The target is an SRPBCC family protein from the Terrabacteria group, or possibly one domain of it: MRTVRSIAWVAGGMAAAAGGYVGLVTGTLTVDLGVGRRIRALGPIEVDIRAPRPVVFDVATAPYAARPSRAMREKVEVLERGDGMVLAAHHTPIRRGLVATTVETVSFDPPGRIGFRLVRGPVPHVAETFALTETPDGTRLRYDGQLGTDLWDLGERWGAVVADAWERAVRASLDQIRTEAERRSG

The starting design is a 70-residue minibinder: MDKKFFKRAFIAAFKVYFNVDEKEAKELFREFFSGFKNKRFNHEEFTEELKKALFYLEREIKKKKFKKLK

Backbone model:
């Protein structure tokens, strides 16, 4: 009797936690109460790229171009376009077949800056930049960002989980940009 | 021209999050934001105003659905 009840109670608790976890990581649930806001840094991350700055800028902004490839459209969907800004959805694979979807505004300041701001996702606030500077051998891309959560220390713990995953996705994107930019230039 | 882009961005984002069609999203924007105009937004301001608009209308939709169930 005690063992069966204990197993059922634990299983029920685990199922509820898993459902909450999936909602938060996919961006279906967002805690945005405007209370107890904590801000943490994302990055900085720097990458030296053996390609001219205009090439790096073009590669970094290619997913937002008027005619992206089919592969790019599966990860990035441009929802609307304005003068120097787009609204885009990003579909980021997570572990075990889960996909996180975020909606962001992206601003373009060619040839050297791209800004990203979160409209809706797993946390209430993200703001990021790519800054491109010329170097003797090519371009340095510097990523900087901020991630904000509500509910003081409780939200901050969630923010740590999200930030870790977010930075991994950023590093993967930067590697892809470097590889493609260097391919075009070499 | 930020006004036109803001309206389009709102409609697009609203359709993604609330399973409504374009006609419905346009009507909701008109109903609640007809006085929206004459502002120039930088990237941060644009994004924050968009977030506020989406949050506000999500709440209004829930209120209307709850009323209809009564």
């Amino acid at each position: 009797m005690r063992t069966v009840r204990s197993i059922a109670w634990v299983a029920g608790g685990m199922a509820a936690a898993a459902g909450g976890y999936v909602g938060l990581v996919t961006g279906t649930l967002t805690v945005d109460l405007g209370v107890g806001r904590r801000i943490r840094a994302l990055g900085p991350i720097e990458v030296d790229i053996r390609a001219p700055r205009p090439v790096v800028f073009d590669v970094a902004t290619a997913p937002y171009a008027a005619r992206p490839s089919r592969a790019m459209r599966e990860k990035v969907e441009v929802l609307e376009r304005g003068d120097g800004m787009v609204l885009a959805a990003h579909h980021t694979p997570i572990r075990r077949g889960l996909v996180a979807t975020t909606v962001e505004t992206v601003s373009f300041d060619p040839p050297g800056r791209i800004g990203f701001r979160l409209v809706r996702g797993p946390v209430p606030h993200v703001a990021e930049t790519f800054a491109l500077t010329e170097t003797p051998d090519g371009t340095r891309l510097r990523y900087d960002g901020q991630l904000g959560t509500d509910l003081w220390d409780l939200g901050e713990r969630w923010g740590a989980v999200v930030a870790d995953a977010w930075e991994r996705a950023v590093r993967a994107s930067l590697d892809q940009i470097r590889t493609e930019a260097e391919r075009r230039s070499g | 021209m930020d006004k036109k882009f803001f309206k389009r961005a709102f409609i697009a984002a609203f359709k993604v999050y609330f399973n409504v069609d374009e006609k419905e999203a346009k009507e909701l924007f008109r109903e609640f934001f007809s006085g929206f105009k004459n502002k120039r937004f930088n990237h941060e301001e644009f994004t924050e105003e968009l977030k506020k608009a989406l949050f506000y209308l999500e709440r209004e939709i829930k209120k209307k659905k709850f009323k209809k169930l009564k």

The site lies mainly on target strands, where hydrophobic Leu79, Met85, Leu87, Val103 and Val119 sit among polar Glu80, Thr105, Arg117 and Arg120. The binder meets it with helices 1 and 3. None of these binders has been made or tested, and all structures and binding outcomes are computed. Each candidate derives from the best design so far, called the baseline. Mutations are always in the binder.

The first candidate carries F5L and R8A, and its predicted binding matches the baseline. In helix 1, Phe5 lies across the target stretch from Glu80 to Val86, whereas the smaller leucine touches only Gly82 and Met85. Ala8 still meets the target's Glu80 but gives up arginine's salt bridge to it and hydrogen bond to the Arg81 backbone. These losses appear tolerable, but the starting design remains the baseline.

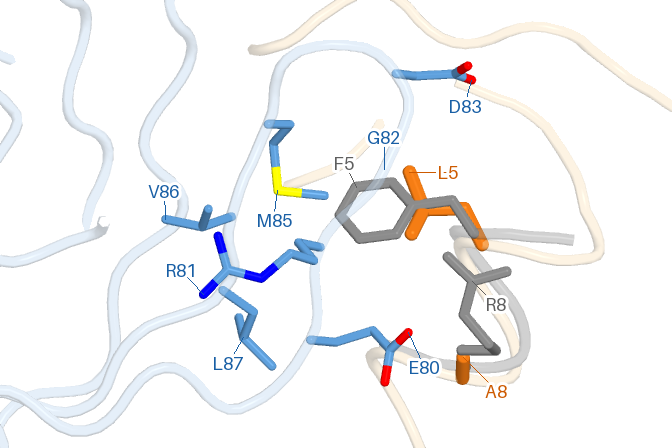
F5L and R8A beside target Glu80, Arg81, Gly82 and Met85, with old side chains in gray, new ones in orange and target residues in blue. Each close-up shows one of several predicted models, with close polar atoms joined by dashes; some don't hold up in repeat predictions, and the text doesn't count them.

Next, A13V, V16A and K51T are introduced, and predicted binding declines. Val13 rests more fully against the target's Leu87, but Ala16 is too short to keep valine's contact with Leu79. In helix 3, Lys51 lies against target Val119 and hydrogen-bonds to the Pro124 backbone, while threonine only grazes Leu118 and Val119. Shortening the two side chains probably costs more than Val13 adds.

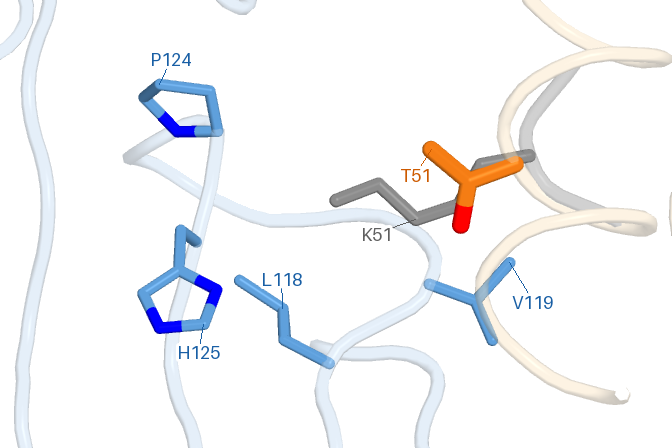
K51T near target Leu118, Val119 and Pro124.

Next to the baseline, the E44K, F46W and K51M candidate is predicted to bind equally well. All three mutations are in helix 3. Lys44 stays against the target's Arg117 without glutamate's salt bridge, and Trp46 covers Met85 and Thr105 as phenylalanine does. Met51 loses the hydrogen bond to target Pro124 but keeps the Val119 contact, suggesting that lysine's long aliphatic stem matters more than its charged tip. The baseline is unchanged.

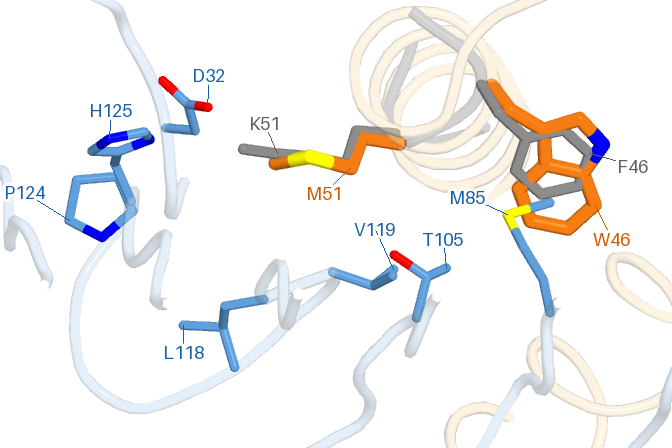
K51M and F46W with target Met85, Thr105, Val119 and Pro124.

The candidate with F5Y, F18Y and I61Y behaves in the model as an equivalent of the baseline. Tyr5 keeps the target's Glu80, Arg81 and Gly82 but leaves Met85 and Val86. In the loop after helix 1, Phe18 only brushes target Arg120, and tyrosine finds no stable partner here. Position 61 stays clear of the target with either side chain. None of these mutations is retained.

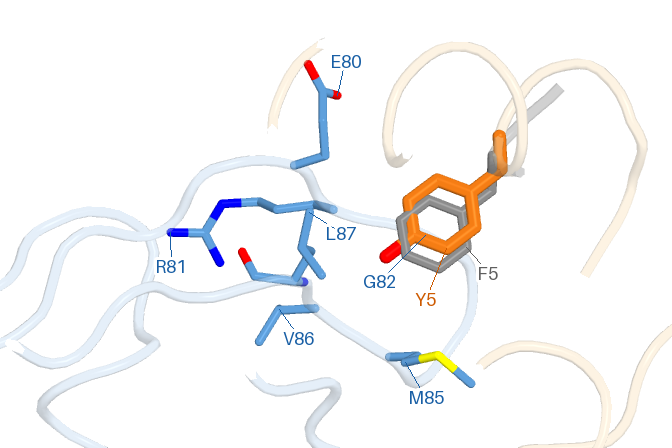
F5Y beside target Glu80, Arg81, Gly82 and Met85.

The set Y17H, F18I and L50Y falls far short of the baseline in predicted binding. Tyr17 in helix 1 lies on target Val103 and Arg120 and hydrogen-bonds to the Arg120 backbone. The shorter histidine keeps only the packing against Arg120, and Ile18 makes no lasting contact. In helix 3, Tyr50 adds target Leu87 to leucine's contact with Val119, but brings a bulky, polar-tipped ring to a hydrophobic patch. Either the lost Tyr17 contacts or a poor fit at position 50 could be responsible.

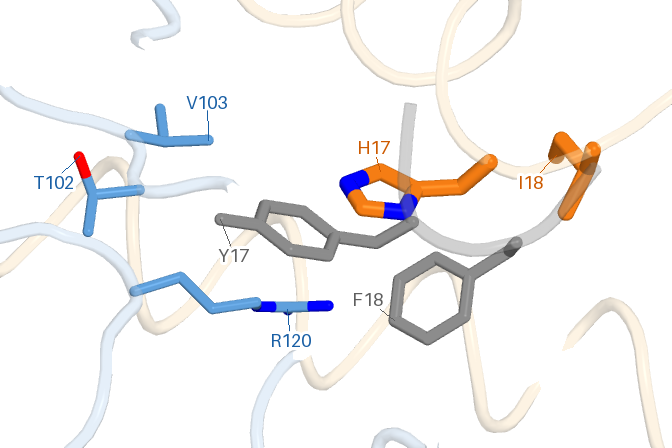
Y17H and F18I near target Val103 and Arg120.

With A13G, L50A and L54M, the outcome is a large decline in predicted binding. The candidate cannot be placed reliably on the target, so its contacts are unknown. In the baseline, Leu50 rests on target Val119, while Ala13 and Leu54 lightly touch Leu87 and Val119, respectively. Alanine at position 50 removes hydrophobic bulk and glycine may loosen helix 1, both plausible causes.

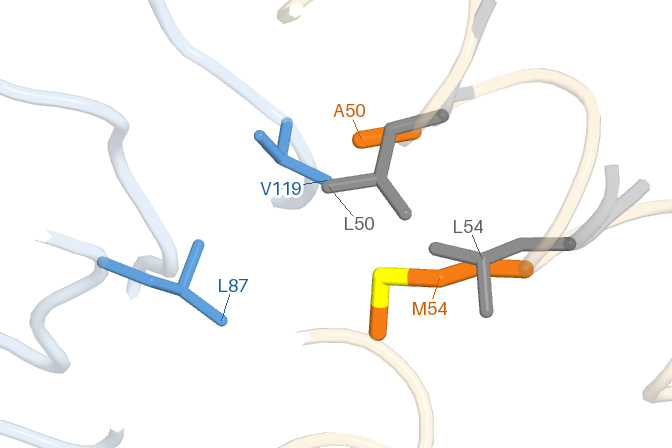
L50A and L54M near target Leu87 and Val119.

Against the baseline, the R8V, H43L and T47L candidate is predicted to bind far worse, and its position on the target is uncertain. Baseline His43 hydrogen-bonds to the target's Thr105 backbone and to the Thr105 and Ser107 side chains. Thr47, a helical turn away, also bonds to Thr105. Leucine can form none of these bonds. Since Arg8 is lost without evident cost in the first candidate, the helix 3 mutations are the likelier cause.

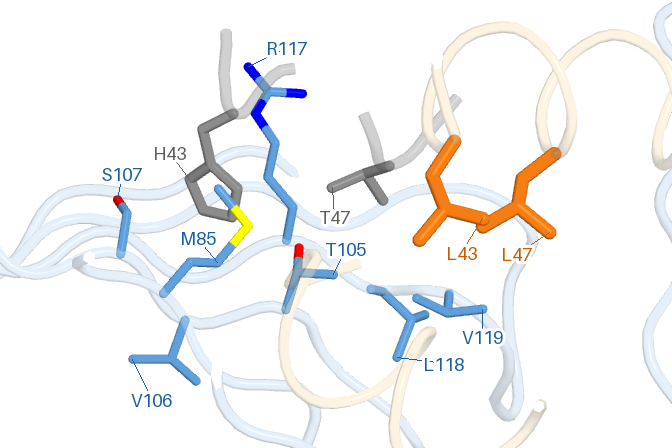
H43L and T47L near target Thr105, Ser107 and Arg117, with the candidate laid onto the earlier design's pose.

The A9V and K51E candidate behaves as a severely compromised binder in the prediction, with no dependable binding geometry. Baseline Ala9 sits against the target's Leu87, where a branched valine may not fit. Glutamate at position 51 offers a shorter stem to target Val119 and cannot donate lysine's hydrogen bond to the Pro124 backbone. The two effects cannot be separated.

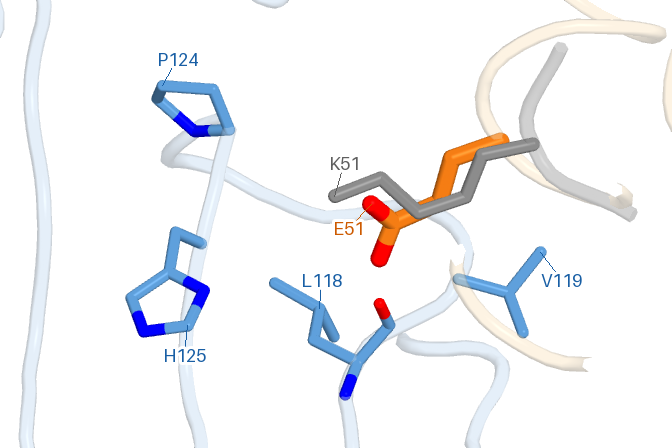
K51E near target Val119 and Pro124.

The pair A13L and H43L substantially underperforms the baseline in predicted binding. Leu13 extends to target Leu87, Val103 and Val119, well beyond alanine's reach. Leu43 touches the same target residues as histidine, from Met85 and Thr105 to Arg117, but forms no hydrogen bonds. Filling this space is apparently not enough when polar groups are left unpaired, although Leu13 could also be crowding the interface.

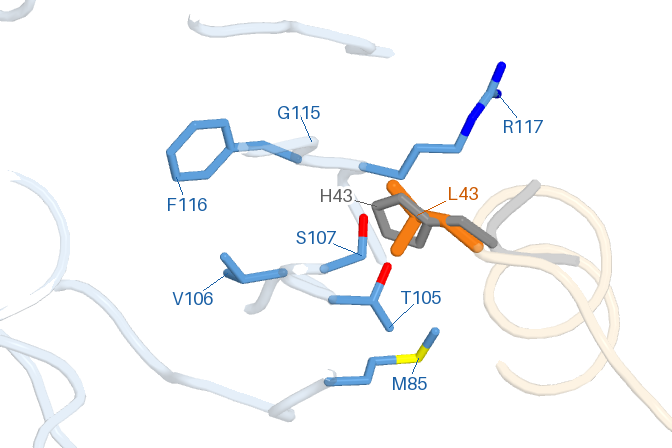
H43L among target Met85, Thr105, Ser107 and Arg117.

When A12H and L50I are introduced, predicted binding drops steeply and no reliable complex emerges. Baseline Ala12 skims the target's Leu79, Glu80 and Leu87, and there may be little room for a histidine ring. Isoleucine keeps the size of Leu50 but branches closer to the backbone, which could disturb helix 3 or its fit to target Val119.

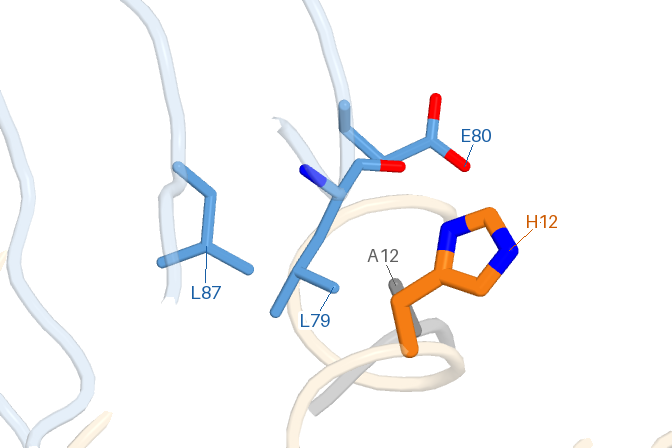
A12H beside target Leu79, Glu80 and Leu87.

Compared with the baseline, the F5L and V16Y candidate is predicted to bind better. Leu5 again touches only the target's Gly82 and Met85. Val16 reaches just target Leu79, whereas the tyrosine ring spreads over Leu79, Ala89, Thr101 and Val103, covering a largely nonpolar surface. This wider coverage is the likely source of the gain, though V16Y is not examined alone. Binder His43 loses its Met85 contact and Ser107 hydrogen bond, so these appear dispensable. Both mutations enter the baseline.

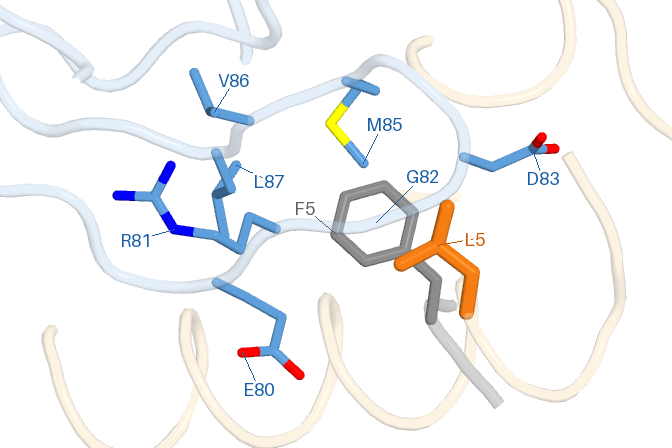
F5L beside target Gly82 and Met85.

The R8K, L50Y and K51I candidate behaves as a much poorer binder in the model and has no trustworthy placement. Lys8 preserves the charge facing target Glu80. The other mutations replace two residues that rest on target Val119, one with a large ring and one with a short, branched side chain. L50Y has now accompanied a large decline twice, which suggests a poor fit without proving it.

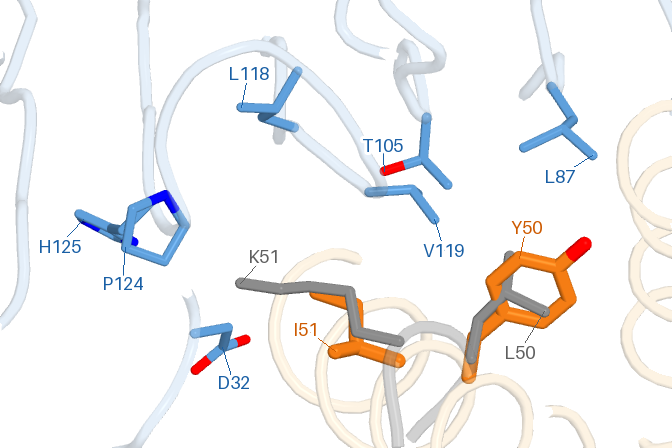
K51I and L50Y near target Leu87, Val119 and Pro124.

The set F18Y, E44K and E58R outperforms the baseline in predicted binding. Tyr18 now hydrogen-bonds to the target's Arg120, which phenylalanine only brushes. Lys44 still lies against target Arg117 but loses the salt bridge, and Arg58 in helix 3 gives up glutamate's salt bridge to Arg120 and leaves the interface. One reading is that removing Glu58 frees Arg120 for the tyrosine hydroxyl, since Tyr18 makes no such bond in the earlier candidate that keeps Glu58. No mutation can be credited alone, and all three are carried forward.

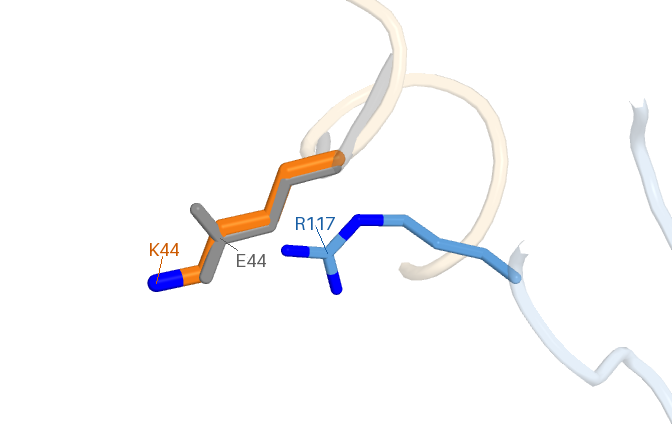
E44K beside target Arg117.

Introducing K7R, A25I and I61E produces no appreciable change in predicted binding. The positions lie in helices 1, 2 and 3, respectively, and none holds a contact with the target before or after mutation. That probably explains the tolerance, and the baseline stands.

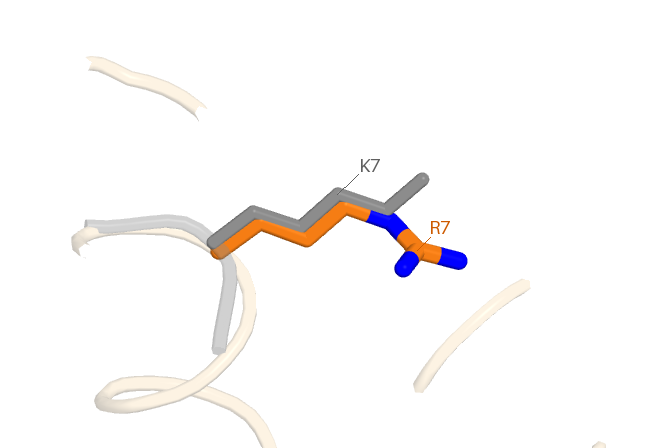
K7R, with no target residue close enough to be drawn.

Next to the baseline, the Y16F, N19D and K44E candidate is expected to bind about equally well. Phe16 covers the same target residues as tyrosine, suggesting that the ring matters more than the hydroxyl. Loop position 19 stays off the target. Glu44 lies against target Arg117 without restoring the salt bridge, so charge at this position seems to matter little. The mutations are not adopted.

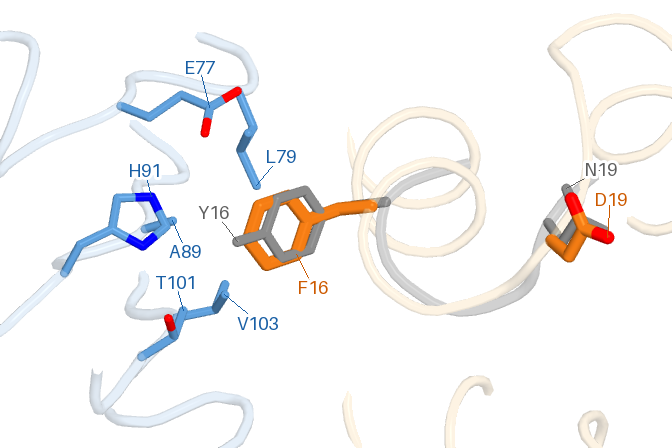
Y16F and N19D with target Leu79, Ala89, Thr101 and Val103.

The D21P and F55K candidate behaves as a weaker binder in the prediction. Loop position 21 has no target partner in either form. In helix 3, Phe55 grazes the target's Asp32, and lysine hydrogen-bonds to that residue's backbone. Meanwhile binder Ala12 gains contact with target Glu80 and Thr47 loses Val119, hinting at a small shift in seating. Proline could also strain the binder's loop.

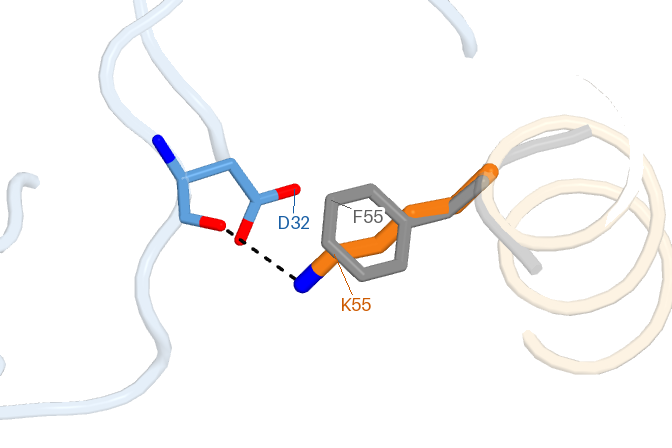
F55K beside target Asp32.

The pair F6L and F55K underperforms the baseline in predicted binding. Position 6 in helix 1 stays off the target. Lys55 forms both a backbone hydrogen bond and a salt bridge with target Asp32, and binder Met1 gains contact with Asp83, but Thr47 again loses Val119. F55K is common to both declines, suggesting that polar contacts with this target loop do not make up for the lost ring or the altered packing.

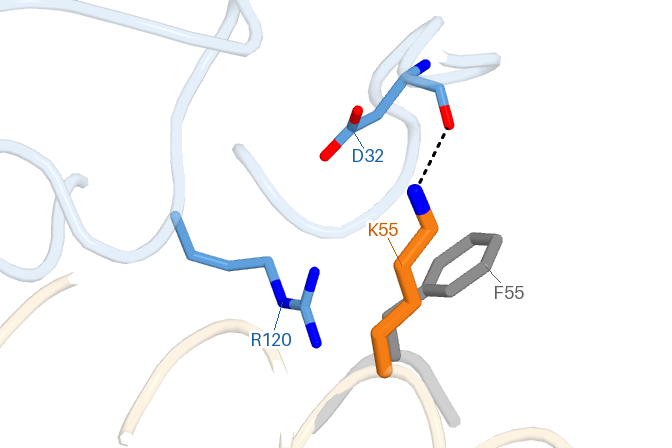
F55K near target Asp32 and Arg120.

The best design overall carries F5L, V16Y, F18Y, E44K and E58R. It is predicted to bind far better than the starting design, with a confidently modelled interface: MDKKLFKRAFIAAFKYYYNVDEKEAKELFREFFSGFKNKRFNHKEFTEELKKALFYLRREIKKKKFKKLK

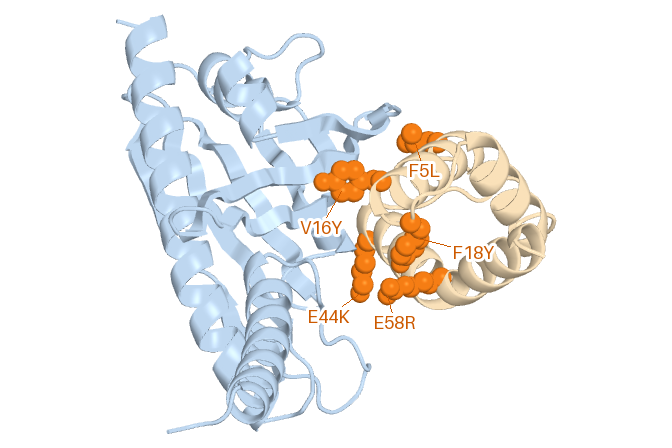
The final complex, with the target in pale blue, the binder in pale orange and side chains that differ from the start as orange spheres.

For this target, the predictions favor broad hydrophobic coverage of the strands together with well-placed hydrogen bonds, although most evidence comes from combined mutations. In helix 1, they favor an aromatic ring at position 16, tyrosine or phenylalanine, over target Leu79, Ala89, Thr101 and Val103. Tyr17 covers target Val103 and Arg120, and Tyr18 bonds to Arg120 in designs that lack Glu58. Alanine is the safest choice at positions 9, 12 and 13, near target Leu87, while position 5 accepts several large side chains.

In helix 3, the predictions favor His43 and Thr47 as hydrogen-bond partners for target Thr105, an aromatic residue at 46 over Met85, leucine at 50 against Leu87 and Val119, and a long, unbranched lysine or methionine at 51 along Val119. They argue against leucine at 43, reshaping position 50, threonine, isoleucine or glutamate at 51, and lysine at 55. Salt bridges are a poor guide here, since the modelled interface tolerates losing those to target Glu80, Arg117 and Arg120, and gaining one to Asp32 brings no net benefit.